Binding elongation factor Ts with a minibinder

A loop histidine stands out at this site on elongation factor Ts from Methylacidiphilum infernorum: in the starting minibinder, two isoleucines rest against it and an aspartate hydrogen-bonds to it. Every structure and binding effect described here is computed rather than measured.

Target sequence: MANSLSVHLVKELREKTGAAIMDCKKALEVSKGDIDEAEKWLRQQGIAKAKKKSERLTPEGVIASYIHAGDKIGVLVEVNCETDFVARTPTFKELAKEVAIQIAAASPRFLSKEDIPKEVLDEERQKIIESLKGQNKEDLDKVVQEKLEKFIVDSCLLEQPFVKDQSITVRDLICQRIAQIGENIVVRRFVRFQLGEEIEN

Starting binder: QSEPELMIIDAAIEAQRIFREFEKRGGRDPKAAIRRVKNLVDAYIEKYARYMKERGLEPPPGYKELFRRFYRLYASRILARAR

Predicted structure:
């Protein structure tokens, strides 16, 4: 089974992941020809590559839009990259559109965990504590933290499961594209309108 | 977006709507909300399979699991917010 130069496995992995041919070869070598393990290895490498690039300035990018069928939900999102050349590529524009679709589908309130105001976290923590009144207190702090973490995952775009492939987060998707493109990519801001939603005064 | 992709997006939007309505009601009656998500997911599995059958196509392997992950995700969210 282990063939160090199996062209068919490399092609299959590349089609499945979009990774560069050399990265696919390396992944299969490390994973001894196991496609599933090679895919997992590539995901971890993409995270490491994205982390190395995460402090680079991103002065370029696109505004992407999405109006969902039925015309009741609309999204605008600003996605940044390092150069105008990358901003014009189909690969980058597709990522921006997928992020817009995600926002439409999952209605995040914040970009990331770090963007949640302290007062919002405190308010949510108090709601969780109130919901647990009358229960066994043995592991109350742990239960509160677990429920608070679920709120964070639900509310933050980057932490949400990706709608088209729930085995990864939106952060993972962006990390994969940073690895593929070779530039830092940042979601800067977004708005989501839903027909008839309440407006903050 | 192809019609099968729109079904996935629609399922997510509807599941999110069910969850937000549950939240607006103060997290009461999580079993009813979870049942609504289950019925939604089952309906989309059937709709997806019917769409493919009418066109002489085989559904992709694992398509049911794609929709069932929405059920598990939203059931977990509902239980986390239940009163």
């Amino acid at each position: 089974m282990a063939n160090s130069l199996s062209v068919h496995l490399v092609k299959e992995l590349r089609e499945k992941t979009g990774a560069a041919i050399m990265d696919c070869k390396k992944a299969l070598e490390v994973s001894k020809g196991d496609i599933d393990e090679a895919e997992k290895w590539l995901r971890q490498q993409g995270i490491a590559k994205a982390k190395k690039k995460s402090e680079r300035l991103t002065p370029e990018g696109v505004i992407a839009s999405y109006i969902h069928a039925g015309d009741k939900i609309g999204v605008l999102v600003e996605v940044n990259c390092e150069t105008d050349f990358v901003a014009r590529t189909p690969t980058f524009k597709e990522l921006a559109k997928e992020v817009a679709i995600q926002i439409a589908a999952a209605s995040p309130r914040f970009l990331s965990k770090e963007d949640i105001p302290k007062e919002v976290l405190d308010e949510e923590r108090q709601k969780i504590i109130e919901s647990l009144k009358g229960q066994n207190k043995e592991d109350l702090d742990k239960v509160v933290q677990e429920k608070l973490e679920k709120f964070i995952v639900d509310s933050c775009l980057l932490e949400q499961p990706f709608v088209k492939d729930q085995s990864i987060t939106v952060r993972d998707l962006i990390c994969q594209r940073i690895a593929q493109i070779g530039e830092n990519i940042v979601v800067r801001r977004f708005v989501r309108f839903q027909l008839g939603e309440e407006i903050e005064n | 977006q192809s019609e099968p992709e729109l079904m996935i997006i629609d399922a997510a939007i509807e599941a999110q709507r069910i969850f937000r309505e549950f939240e607006k009601r103060g997290g009461r009656d999580p079993k009813a909300a979870i049942r609504r998500v289950k019925n939604l997911v089952d309906a989309y599995i059937e709709k997806y399979a019917r769409y493919m059958k009418e066109r002489g196509l085989e559904p992709p392997p694992g398509y049911k699991e794609l929709f069932r992950r929405f059920y598990r995700l939203y059931a977990s969210r509902i239980l986390a917010r239940a009163r």

Each trial edits the baseline, the best binder so far, which changes only when a variant beats it.

Gln16, in the binder's first helix, lies against target Ala106 and Ser107. Would Gln16Met beat the baseline at binding? Probably not; they are predicted to be about even. Methionine keeps the Ala106 contact and loses Ser107, suggesting that glutamine's amide adds little here.

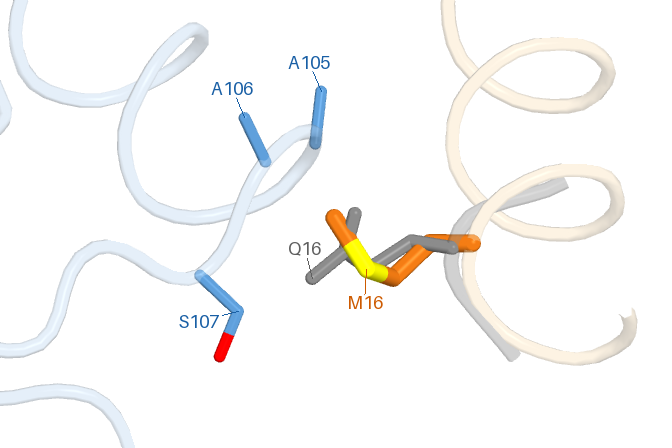
Gln16Met is shown with target Ala105, Ala106 and Ser107, with the old side chain gray, the new one orange and target residues blue. In every panel, a dashed line is a polar contact in that particular model; the text follows the consensus of the predictions, so the two can differ.

Leu66, in the binder's third helix, hydrogen-bonds through its backbone to target Gln166. Does Leu66His compromise binding? No, it strengthens predicted binding and is carried forward. Histidine keeps that bond, adds one to the backbone of target Val163 and leans on Lys164. A polar ring probably suits this loop because it can both bond and pack.

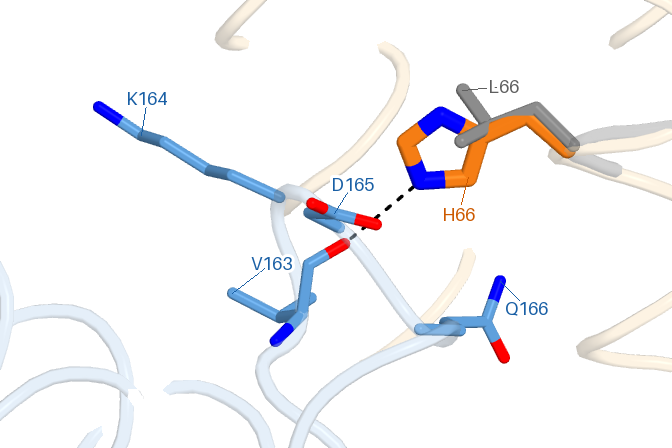
Leu66His is shown with target Val163, Lys164, Asp165 and Gln166.

Binder Arg81, late in the third helix, forms a salt bridge with target Glu124. What is the effect of Arg81Tyr? It is unfavourable: predicted binding suffers. Tyrosine only grazes target Lys127 and Lys147, and losing the charge pair is the likely cost.

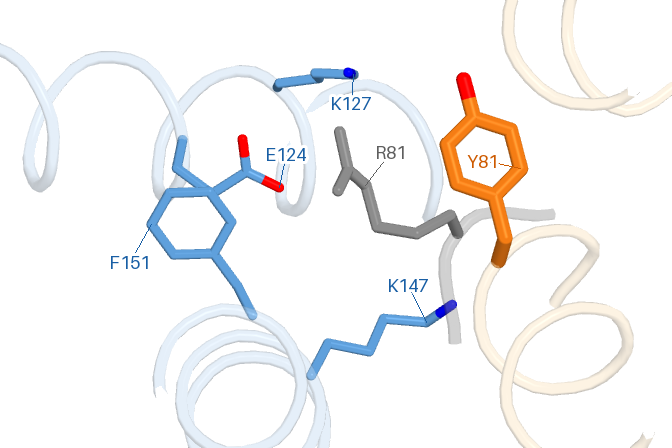
Arg81Tyr is shown with target Glu124, Lys127, Lys147 and Phe151.

The binder's first-helix Glu5 brushes target Lys164, while its third-helix Phe70 rests on target Val163 and Gln166. If built, would Glu5Asp+Phe70Tyr outdo the baseline? Probably not; it is predicted to fall short. Aspartate remains peripheral. Tyrosine trades packing on Val163 for a bond to its backbone, and binder His66 loses its own bond there. The two may compete, though neither edit is tested alone.

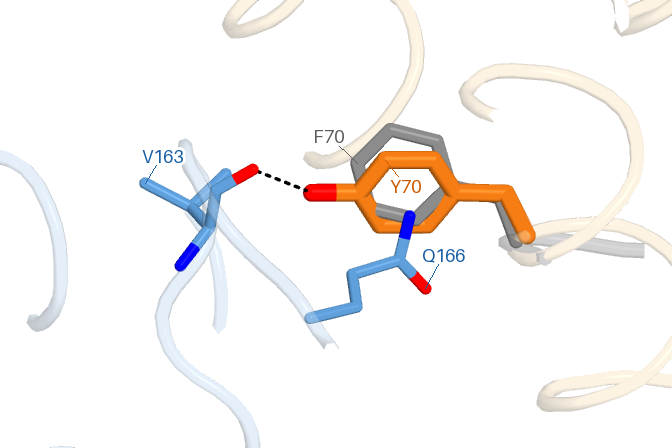
Phe70Tyr is shown with target Val163 and Gln166.

Binder His66 engages target Val163, Lys164 and Gln166. Does His66Asn weaken binding? Yes, modelled binding is weaker. Asparagine still hydrogen-bonds to Val163 and Gln166 but gives up the packing against Lys164, so the ring seems to supply something that hydrogen bonds alone do not.

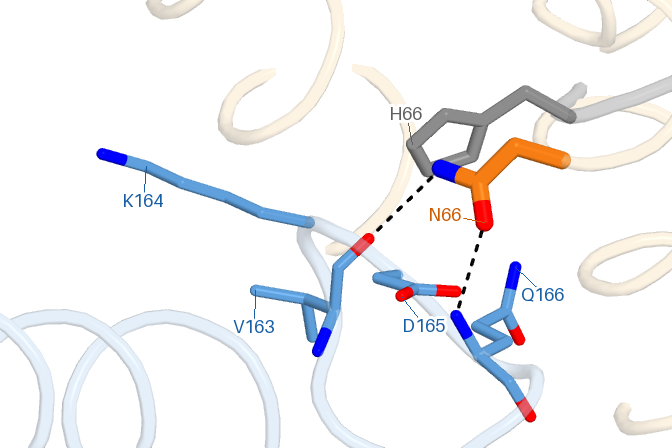
His66Asn is shown with the target loop from Val163 to Gln166.

Arg69, in the binder's third helix, lies against target Gln166. How does Arg69Ser affect binding? Favourably: predicted binding improves, and serine joins the baseline. It still touches Gln166, while binder His66 loses its backbone bond to that residue. The contacts do not explain the gain, although a small side chain may fit more easily here.

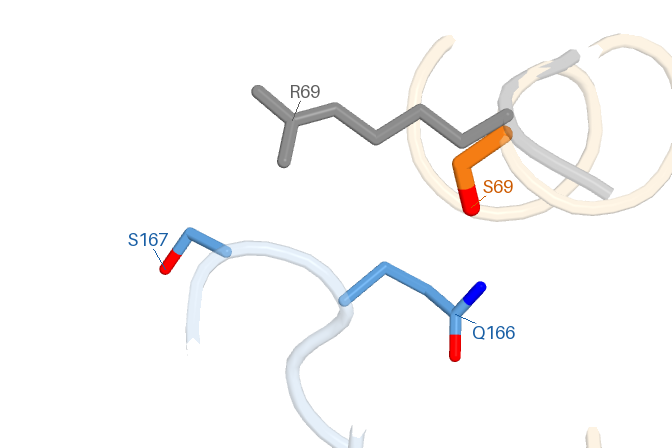
Arg69Ser is shown with target Gln166 and Ser167.

The binder's first-helix Leu6 touches target Ala69, and its own Ser69 touches target Gln166. Would Leu6Ile+Ser69Leu bind better than the baseline? Probably not; it is expected to fall far short. Both new side chains keep the same partners, and binder Arg81 comes close to the like charge of target Lys127. Renewed bulk beside Gln166 may hurt, but the two edits cannot be separated.

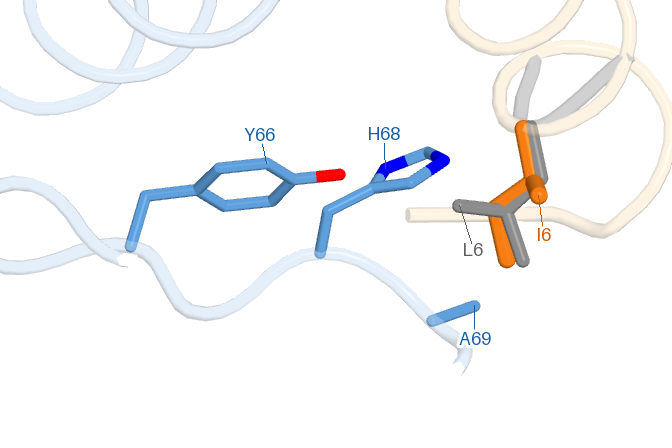
Leu6Ile is shown with target Tyr66, His68 and Ala69.

Ala12, in the binder's first helix, scarcely reaches target Ala105 and Val163. Does Ala12Ile compromise binding? Yes, according to the prediction. Isoleucine presses against both, but binder Phe70 loses target Val163, and binder Gln1 loses target Ile101 and Lys164. The larger side chain probably displaces other parts of the interface.

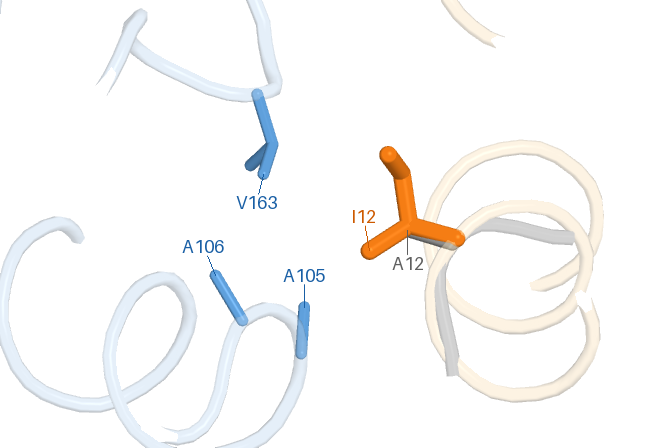
Ala12Ile is shown with target Ala105, Ala106 and Val163.

The binder's first-helix Ile13 nestles among target His68, Ile73 and Ala105, while its Phe70 covers target Val163 and Gln166. What does Ile13Met+Phe70Val do to binding? Predicted binding suffers badly. No reliable bound arrangement emerges, so there are no new contacts to interpret. Disturbing two hydrophobic patches at once is a plausible cause, with each edit's share unknown.

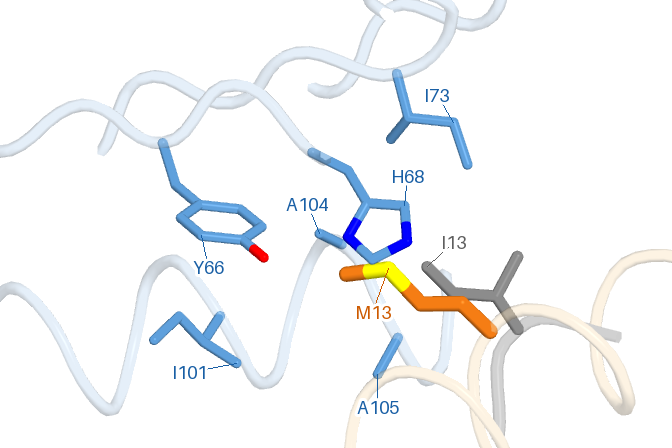
Ile13Met is shown with target residues including His68, Ile73 and Ala105.

Binder Gln16 now touches target Ser107, and the binder's third-helix Arg77 lies against target Asp154, forming a salt bridge. Would Gln16Asn+Arg77Leu beat the baseline? Most likely, yes: computed binding improves, and both edits are kept. Asparagine contacts target Ala106 and hydrogen-bonds to Ser107, while leucine rests on target Lys150 and Asp154. Binder Arg20 also gains bonds to Ser107 and the Ala106 backbone. Together these may outweigh the lost salt bridge, but neither edit can take sole credit.

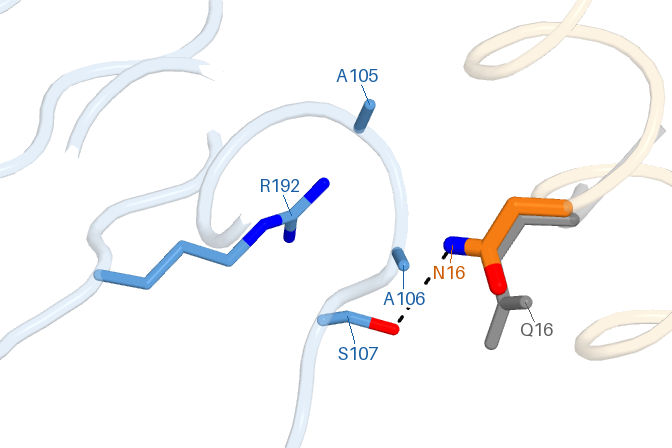
Gln16Asn is shown with target Ala105, Ala106, Ser107 and Arg192.

The binder's third-helix Ser76 hydrogen-bonds to target Lys150, and Ala82, in its terminal loop, skims target Ser131. Does Ser76Gln+Ala82His impair binding? No, predicted binding is essentially intact. Glutamine keeps the bond, and histidine makes only glancing contact. Binder Arg83 takes over from Arg81 in pairing with target Glu124, which may help preserve the balance.

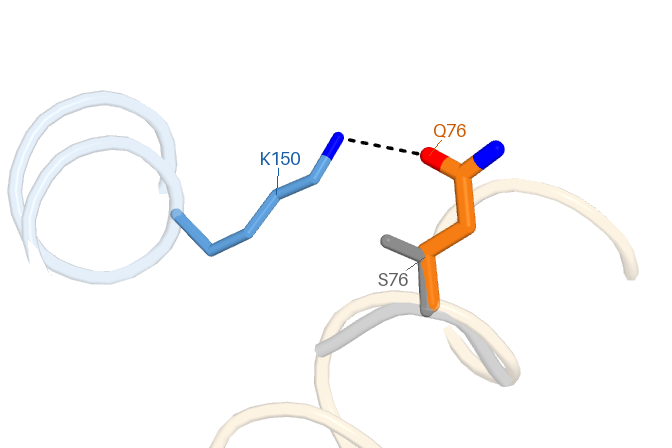
Ser76Gln is shown with target Lys150.

Binder Ser76 still bonds to target Lys150, and binder Ala80, a helical turn away, sits against target Lys147 and Lys150. What is the effect of Ser76Tyr+Ala80Arg? It is unfavourable: modelled binding declines. Tyrosine keeps the bond and arginine pairs with target Glu146, yet binder Leu77 loses Lys150, binder Leu79 loses its backbone bond to Lys147, and binder Arg81 loses its salt bridge. The combined bulk may shift the helix.

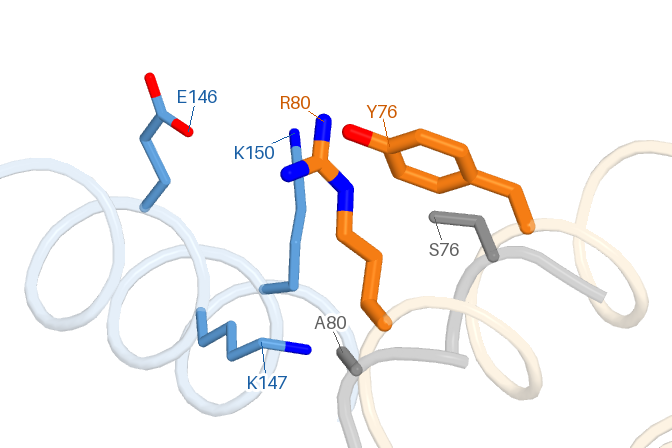
Ser76Tyr+Ala80Arg is shown with target Glu146, Lys147 and Lys150.

In this baseline, binder Leu6 only brushes target Tyr66 and His68. Would Leu6Gln bind more tightly? Probably not; the predictions are about level. Glutamine hydrogen-bonds to Tyr66, but binder Ile9 and Ile13 lose contact with target His68 and Ile73 respectively, perhaps cancelling the benefit.

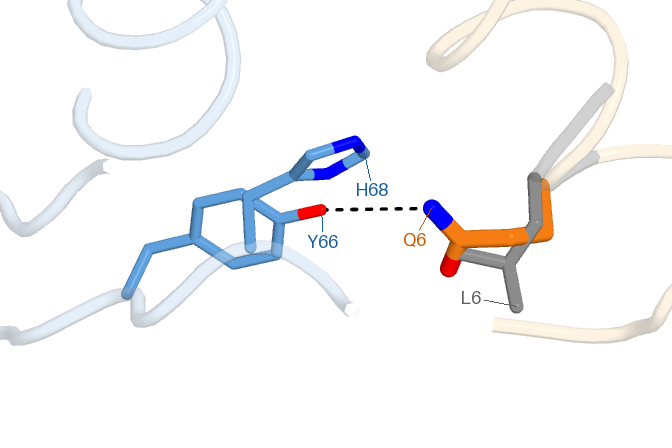
Leu6Gln is shown with target Tyr66 and His68.

Binder Leu77 rests on target Lys150 and Asp154. Does Leu77Phe compromise binding? No, expected binding is about the same. Phenylalanine keeps both partners and also reaches target Val153, which suggests that leucine already supplies the useful packing.

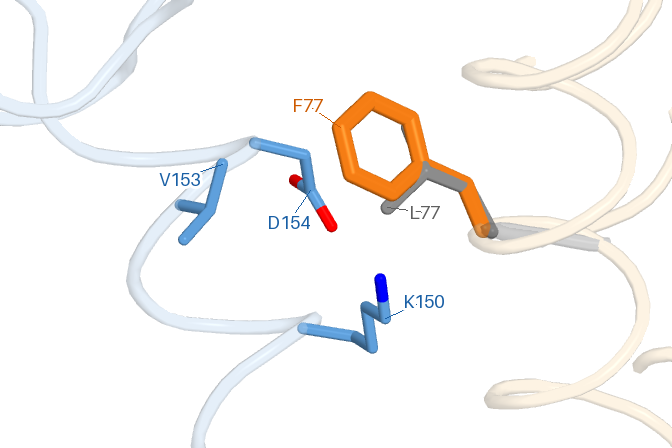
Leu77Phe is shown with target Lys150, Val153 and Asp154.

The best design overall carries Gln16Asn+Leu66His+Arg69Ser+Arg77Leu. It is predicted to bind far better than the start, with a confidently modelled interface.

Final binder: QSEPELMIIDAAIEANRIFREFEKRGGRDPKAAIRRVKNLVDAYIEKYARYMKERGLEPPPGYKEHFRSFYRLYASLILARAR

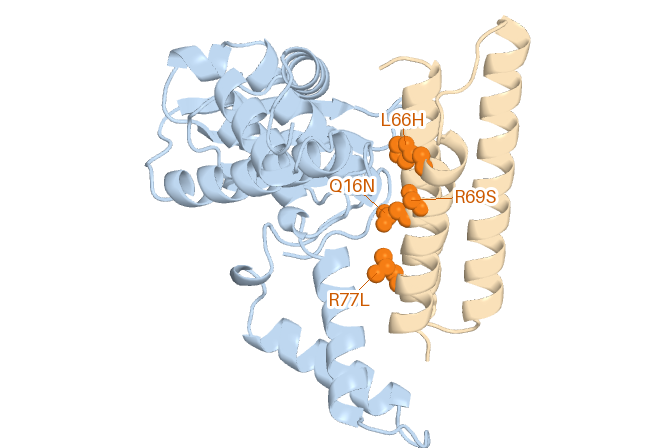
The whole final complex is shown with the target pale blue, the binder pale orange and side chains that differ from the start as orange spheres.

What does this target want from a binder? On the first helix, the predictions favour hydrophobic Ile9 and Ile13 around target His68, with binder Asp10 bonding to it, and a small residue at position 12. Binder Asn16 and Arg20 supply polar partners for target Ser107.

On the third helix, they favour a polar ring at 66, a small serine at 69 and phenylalanine at 70, facing the target loop from Val163 to Gln166. Further along, leucine or phenylalanine serves at 77, with an arginine positioned to reach target Glu124. They argue against losing that charge pair or enlarging binder Ala12 and, on the less certain evidence of paired edits, against replacing binder Ile13 and Phe70 or adding bulk at both 76 and 80.